# Reading a nanobody interface on a DUF2007 protein

The target is a DUF2007 domain-containing protein from Marinilabiliaceae: MKRIIYGHRVDIEIYKALLEEADITCLVKNEFEEAASAGFGSGLPGNADLFVDESDFDKAETIINAYKESNE

The starting binder is a nanobody: QVQLVESGGGLVQAGGSLRLSCGASGTELSPNAIGWYRQASGKQRELVASIFGLGVATYADSVKGRFTISRDNAKNTVYLQMNSLKPEDTAVYYCKAIFIRGKRIFYYWGQGTQVTVSS

Modelled complex:
């Protein structure tokens, strides 16, 4: 899997929902929860990474970019 | 209240064509994504085609080259043009819309329209 975008968790969940509608498997990795499990920080909601299979990368990027353009 | 209404289903012979429509009422907001799904008797509902933003389309492998999804943004209406229909395309076809409002995601389903392809 390849990282496609990094950002605020709320935005990452939106992109995840759009990609799942296109039958694209994706994975969210939350830096805050990893840091918390190592005993660092609390009350600091973090950003997240969104990962997709390399075979889906171009299609996923197109969908995310189309969403961003329609909401700006 | 948002409502999705499908139309255009019916009985058609193999090799024929149908155009399905999905219209949204109860809102002036355009959906962020619209998909067509189908469910054959005794099977799980499957994605057939979807359209994102202003025209990014995706298709299931089983319908590529035969089906075309398109969107009329002025009317909040999405179409599924189905050509070269096969008996295997027989199913109830549903549309689904995704609305993103701020940080919330809303999903709406239509009631479905029957498509029957006879040999």
């Amino acid at each position: 899997m390849k990282r496609i975008i990094y950002g605020h968790r709320v935005d990452i969940e939106i992109y995840k929902a759009l990609l799942e509608e296109a039958d694209i498997t994706c994975l969210v990795k939350n830096e805050f929860e990893e840091a918390a499990s190592a005993g660092f920080g609390s009350g600091l909601p973090g950003n997240a990474d969104l990962f997709v299979d390399e075979s889906d990368f171009d299609k996923a990027e197109t969908i995310i970019n189309a969403y961003k353009e329609s909401n700006e | 209240q948002v409502q999705l209404v499908e139309s255009g289903g019916g009985l058609v012979q193999a090799g024929g064509s149908l155009r399905l429509s999905c219209g949204a009422s109860g809102t002036e907001l355009s959906p962020n994504a619209i998909g067509w799904y189908r469910q054959a008797s005794g099977k799980q509902r499957e994605l057939v085609a979807s359209i994102f933003g202003l025209g990014v389309a995706t298709y299931a492998d089983s319908v590529k080259g035969r089906f075309t999804i398109s969107r009329d943004n002025a009317k909040n209406t999405v179409y599924l043009q189905m050509n070269s229909l096969k008996p295997e395309d027989t199913a109830v076809y549903y549309c689904k819309a995704i609305f993103i409002r701020g940080k919330r995601i809303f999903y709406y389903w239509g009631q479905g329209t029957q498509v029957t392809v006879s040999s």

The site is mostly helical. Target residues I14, L18, A22, I63 and Y67 offer hydrophobic surface, which the binder meets with residues including F52 in CDR2 and I100 in CDR3. Target E21 forms a salt bridge with binder K96 and a hydrogen bond with binder Y37.

Numbering runs sequentially along each chain, without an antibody scheme. Each design is compared with its parent, the best design so far. All structures and outcomes here are computed predictions, not assay measurements.

## 1. K103->G

Should K103->G go forward in affinity maturation? It is optional, since predicted binding is about the same. This CDR3 lysine rests against target V10, whereas glycine only grazes V10 and I14. The side chain seems to contribute little in this parent, which is kept.

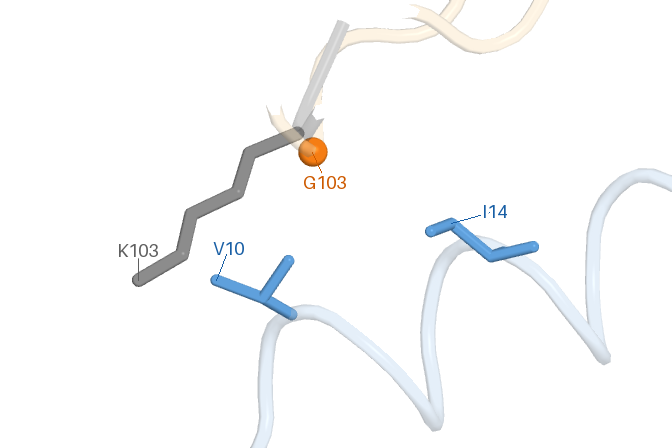
K103->G near target V10 and I14, with the old side chain gray, the new residue orange and target residues blue. Throughout, dashed lines are the polar contacts of just the one model drawn; the text goes by what most predictions agree on, which may be fewer bonds.

## 2. K103->N

What effect does K103->N have? An unfavourable one: predicted binding suffers. The variant cannot be placed reliably on the target. Because glycine is tolerated, losing lysine's contact with target V10 does not explain the result. K103 stays.

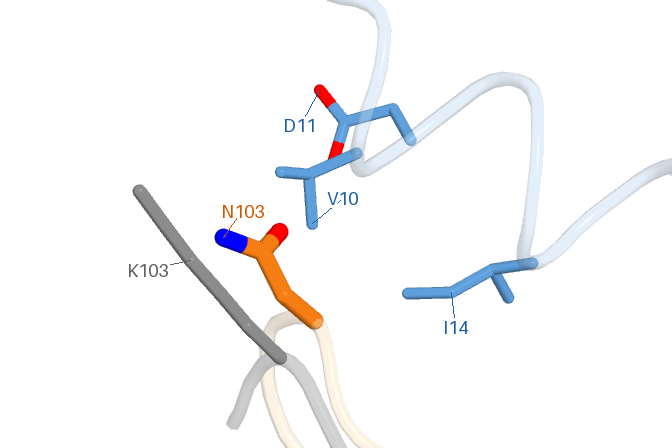
K103->N laid onto the parent's pose, near target V10, D11 and I14.

## 3. F52->W

Does F52->W sacrifice binding strength? Yes, predicted strength falls. In CDR2, F52 nestles among target L18, E21, A22 and I63. Tryptophan gives no dependable binding arrangement, perhaps because its larger ring system fits this space poorly. F52 stays.

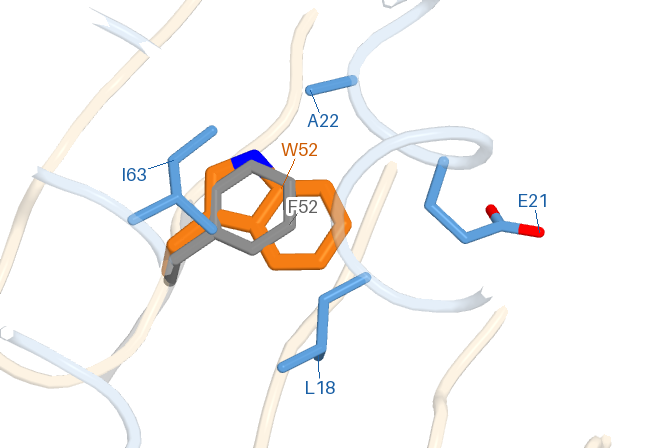
F52->W with target L18, E21, A22 and I63.

## 4. S50->G

Is it true that S50->G favors binding relative to the parent? No, it is predicted to disfavor it. This CDR2 serine only brushes target E21 and A22, yet with glycine the binder's placement is uncertain. Added backbone flexibility may be responsible, and serine is kept.

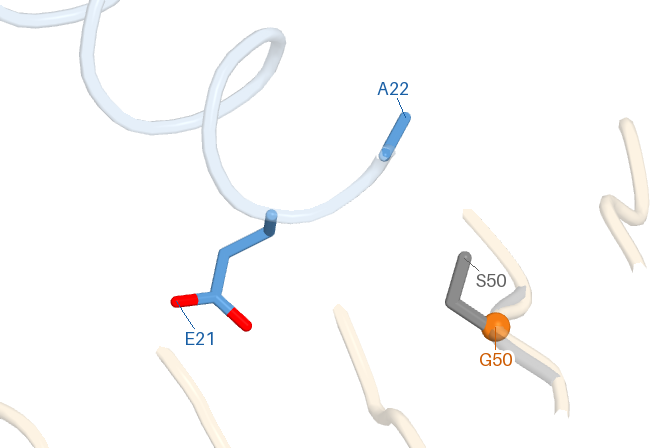
S50->G laid onto the parent's pose, near target E21 and A22.

## 5. I100->W

Does I100->W strengthen binding? No, modelled binding weakens. The CDR3 isoleucine lies against target I14, L18 and Y67, while the tryptophan variant has no convincing fit. Both residues are hydrophobic, so bulk or shape is the likelier problem. I100 remains.

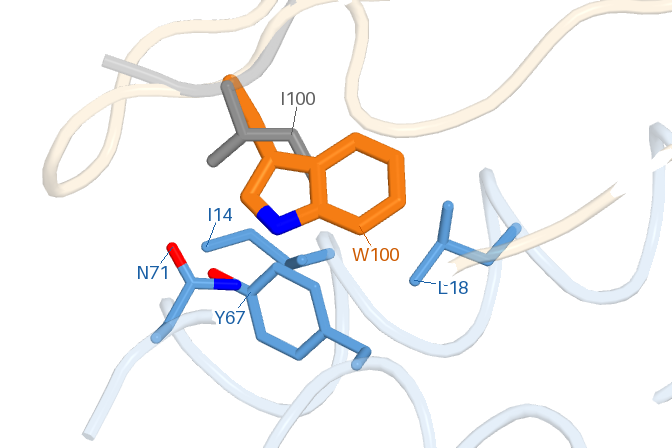
I100->W laid onto the parent's pose, near target I14, L18, Y67 and N71.

## 6. F99->L

Would F99->L help or hurt the interaction? It is predicted to help greatly, and this design becomes the parent. Neither residue at this CDR3 position keeps steady contact with the target. Elsewhere, binder N32 gains a hydrogen bond to target N71, and binder K103 reaches target I14. The benefit is probably indirect, with leucine letting the loop settle differently.

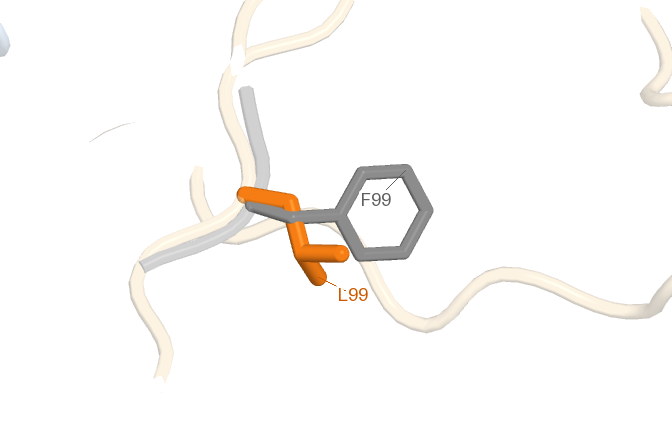
F99->L, with no target residue close enough to draw.

## 7. I98->L

Should I98->L go forward? Yes, it boosts predicted binding and joins F99->L in the parent. At this CDR3 position isoleucine touches target E21, while leucine also reaches A17 and L18. The two are the same size, but leucine branches farther from the backbone, which may suit this hydrophobic helix face.

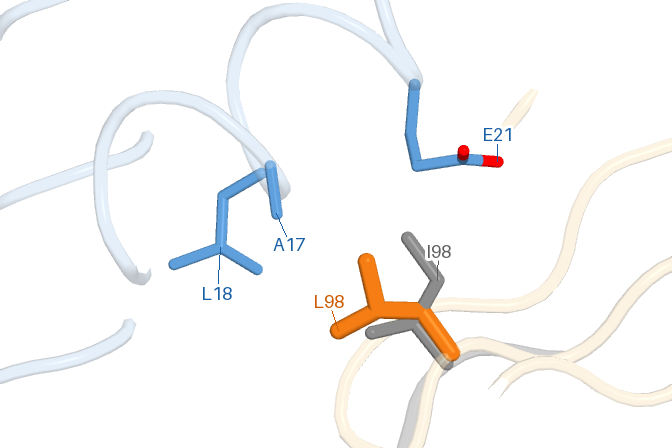
I98->L with target A17, L18 and E21.

## 8. K103->G

How does K103->G affect binding in the current parent? Very unfavourably: predicted binding drops sharply, so lysine stays. K103 now lies along target V10 and I14 and forms a salt bridge with target D11. Glycine can supply neither the reach nor the charge, and no reliable complex emerges. The same mutation is neutral in design 1, presumably because lysine does less there.

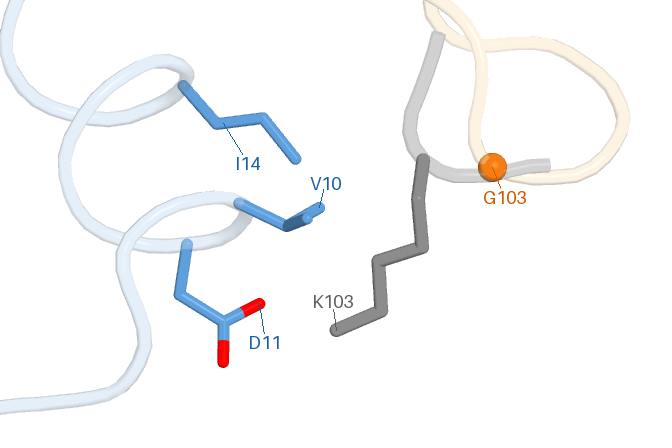
K103->G laid onto the parent's pose, near target V10, D11 and I14.

## 9. L98->N

Does L98->N cost binding strength? Yes, the predicted loss is large. Leucine covers target A17, L18 and E21, whereas asparagine leaves the binding geometry unresolved. Its amide resembles leucine in outline but is polar, and probably sits badly against nonpolar surface. L98 is retained.

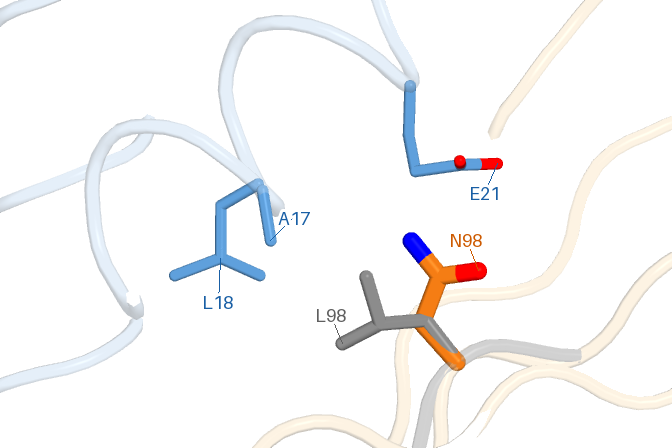
L98->N laid onto the parent's pose, near target A17, L18 and E21.

## 10. N32->S

Relative to the parent, would N32->S favor binding? No, it is expected to disfavor it strongly. In this parent, the CDR1 asparagine leans on target Y67. Serine holds no lasting target contact, plausibly because it is too short. N32 stays.

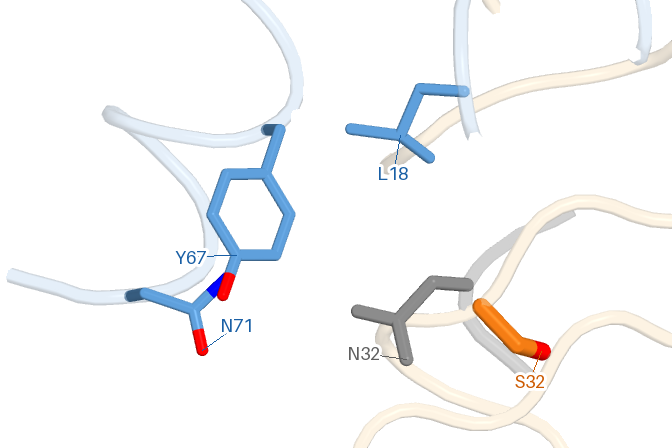
N32->S with target L18, Y67 and N71.

## 11. F52->N

Is it true that F52->N strengthens binding? No, computed binding becomes far weaker, and the variant has no trustworthy placement. A small polar amide probably cannot replace the ring's packing against target L18, E21, A22 and I63. The parent stands.

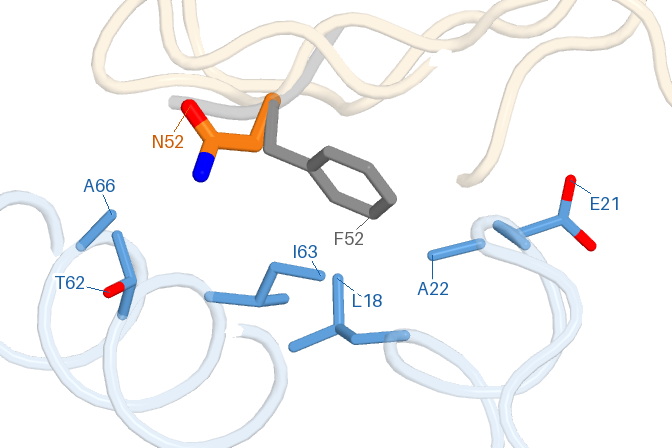
F52->N laid onto the parent's pose, near target residues including L18, E21, A22 and I63.

## 12. T58->Q

Would T58->Q help or hurt? It hurts predicted binding badly. This CDR2 threonine sits against target A22 and K59, and with glutamine the binder's position is in doubt. Extending a polar amide into this partly hydrophobic spot may be costly. T58 is kept.

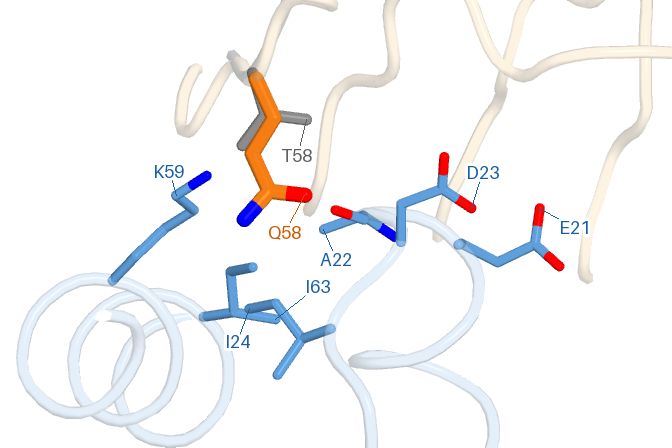
T58->Q laid onto the parent's pose, near target residues including A22, K59 and I63.

## 13. G53->P

Should G53->P be carried forward? Yes, it improves predicted binding, giving a new parent. The CDR2 glycine has no consistent target contact, but proline meets target A66, Y67 and S70. Its binder neighbour L54 also gains contact with target A66 and E69. Proline adds nonpolar surface and restricts the backbone, and either could help the loop lie against the helix.

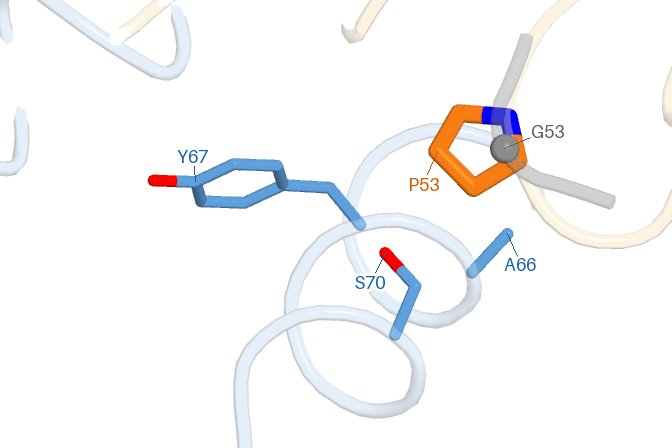
G53->P with target A66, Y67 and S70.

## 14. F52->L

What does F52->L do to binding? The predicted effect is unfavourable, so F52 remains. Leucine keeps target L18 and I63 but gives up E21 and A22. Although binder T58 gains a hydrogen bond to target K59, binder N32, P53 and V56 lose their respective contacts with target Y67, S70 and T62. The phenyl ring may therefore help seat the surrounding loops.

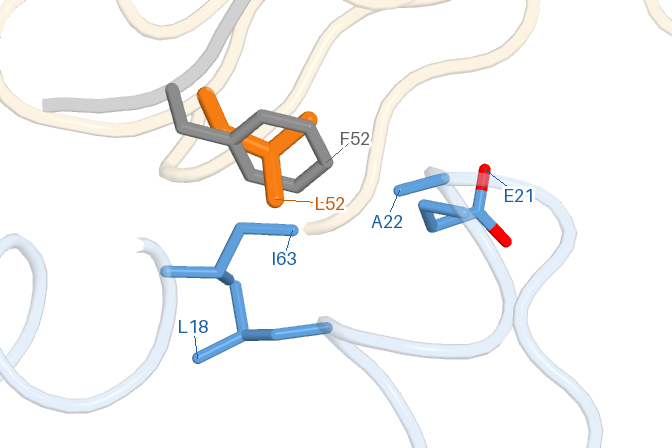
F52->L with target L18, E21, A22 and I63.

## 15. T58->M

Does T58->M sacrifice strength? No, predicted strength is roughly preserved. Methionine keeps the contacts with target A22 and K59 and adds I63, without clear benefit, so the parent is unchanged. Tolerance of this long side chain suggests that glutamine's difficulty is polarity more than length.

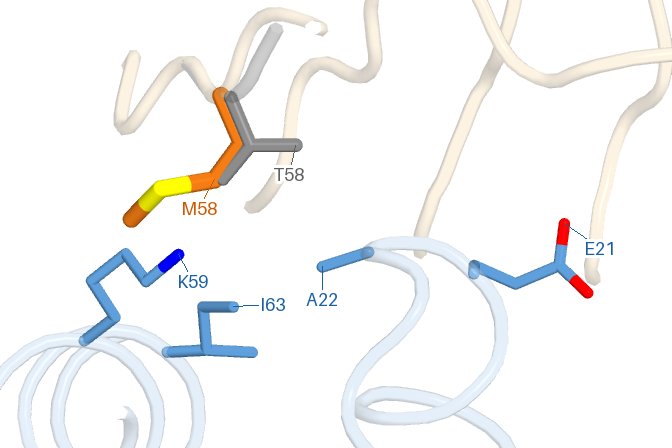
T58->M with target E21, A22, K59 and I63.

## 16. F52->R

Is it true that F52->R favors binding over the parent? No, predicted binding is far worse, and no credible bound arrangement appears. Although target E21 is acidic, arginine would also bring its charge near the nonpolar L18, A22 and I63 that phenylalanine covers, a likely mismatch. F52 stays.

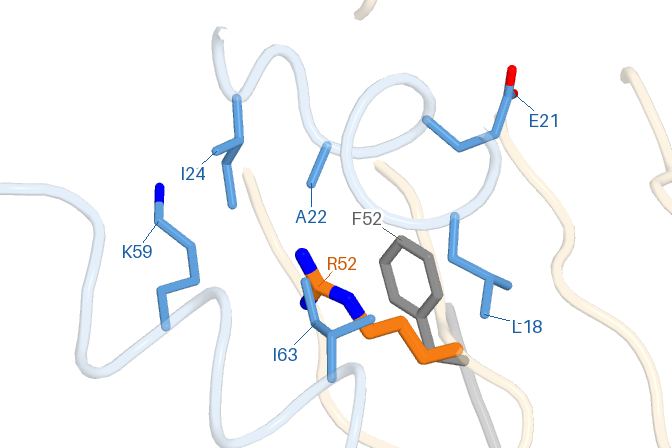
F52->R laid onto the parent's pose, near target residues including L18, E21, A22 and I63.

## What the target wants

The best design, G53->P + I98->L + F99->L, has a confidently modelled interface and is predicted to bind far better than the start.

Its sequence is: QVQLVESGGGLVQAGGSLRLSCGASGTELSPNAIGWYRQASGKQRELVASIFPLGVATYADSVKGRFTISRDNAKNTVYLQMNSLKPEDTAVYYCKALLIRGKRIFYYWGQGTQVTVSS

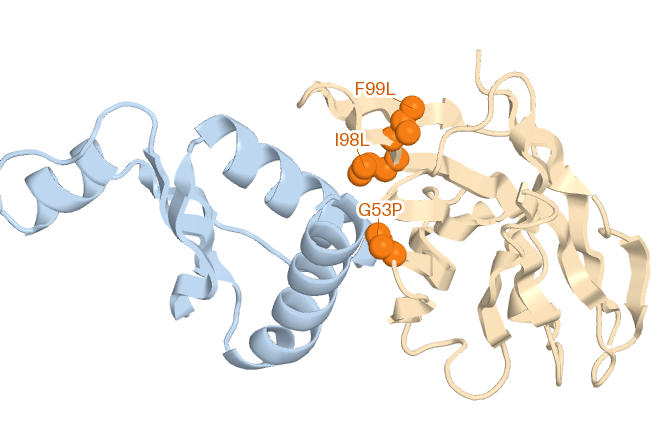
The final complex, with the target pale blue, the binder pale orange and the side chains of G53->P + I98->L + F99->L as orange spheres.

The predictions favor a closely fitted hydrophobic core around target L18, made of binder F52, L98 and I100. Beside it, target E21 pairs with binder K96 and Y37, and its backbone forms a hydrogen bond with binder S50.

At the edges, they favor binder P53 and N32 against target Y67, and a lysine at binder position 103 that spans target V10 and I14 and pairs with D11. Binder position 58 accepts threonine or methionine, while leucine at 99 seems to help indirectly.

Within the binder, the predictions argue against tryptophan at 52 or 100, leucine or arginine at 52, and polar amides at 52, 58, 98 or 103. They also discourage trimming N32 or S50, or removing the K103 side chain once it is fully engaged with the target.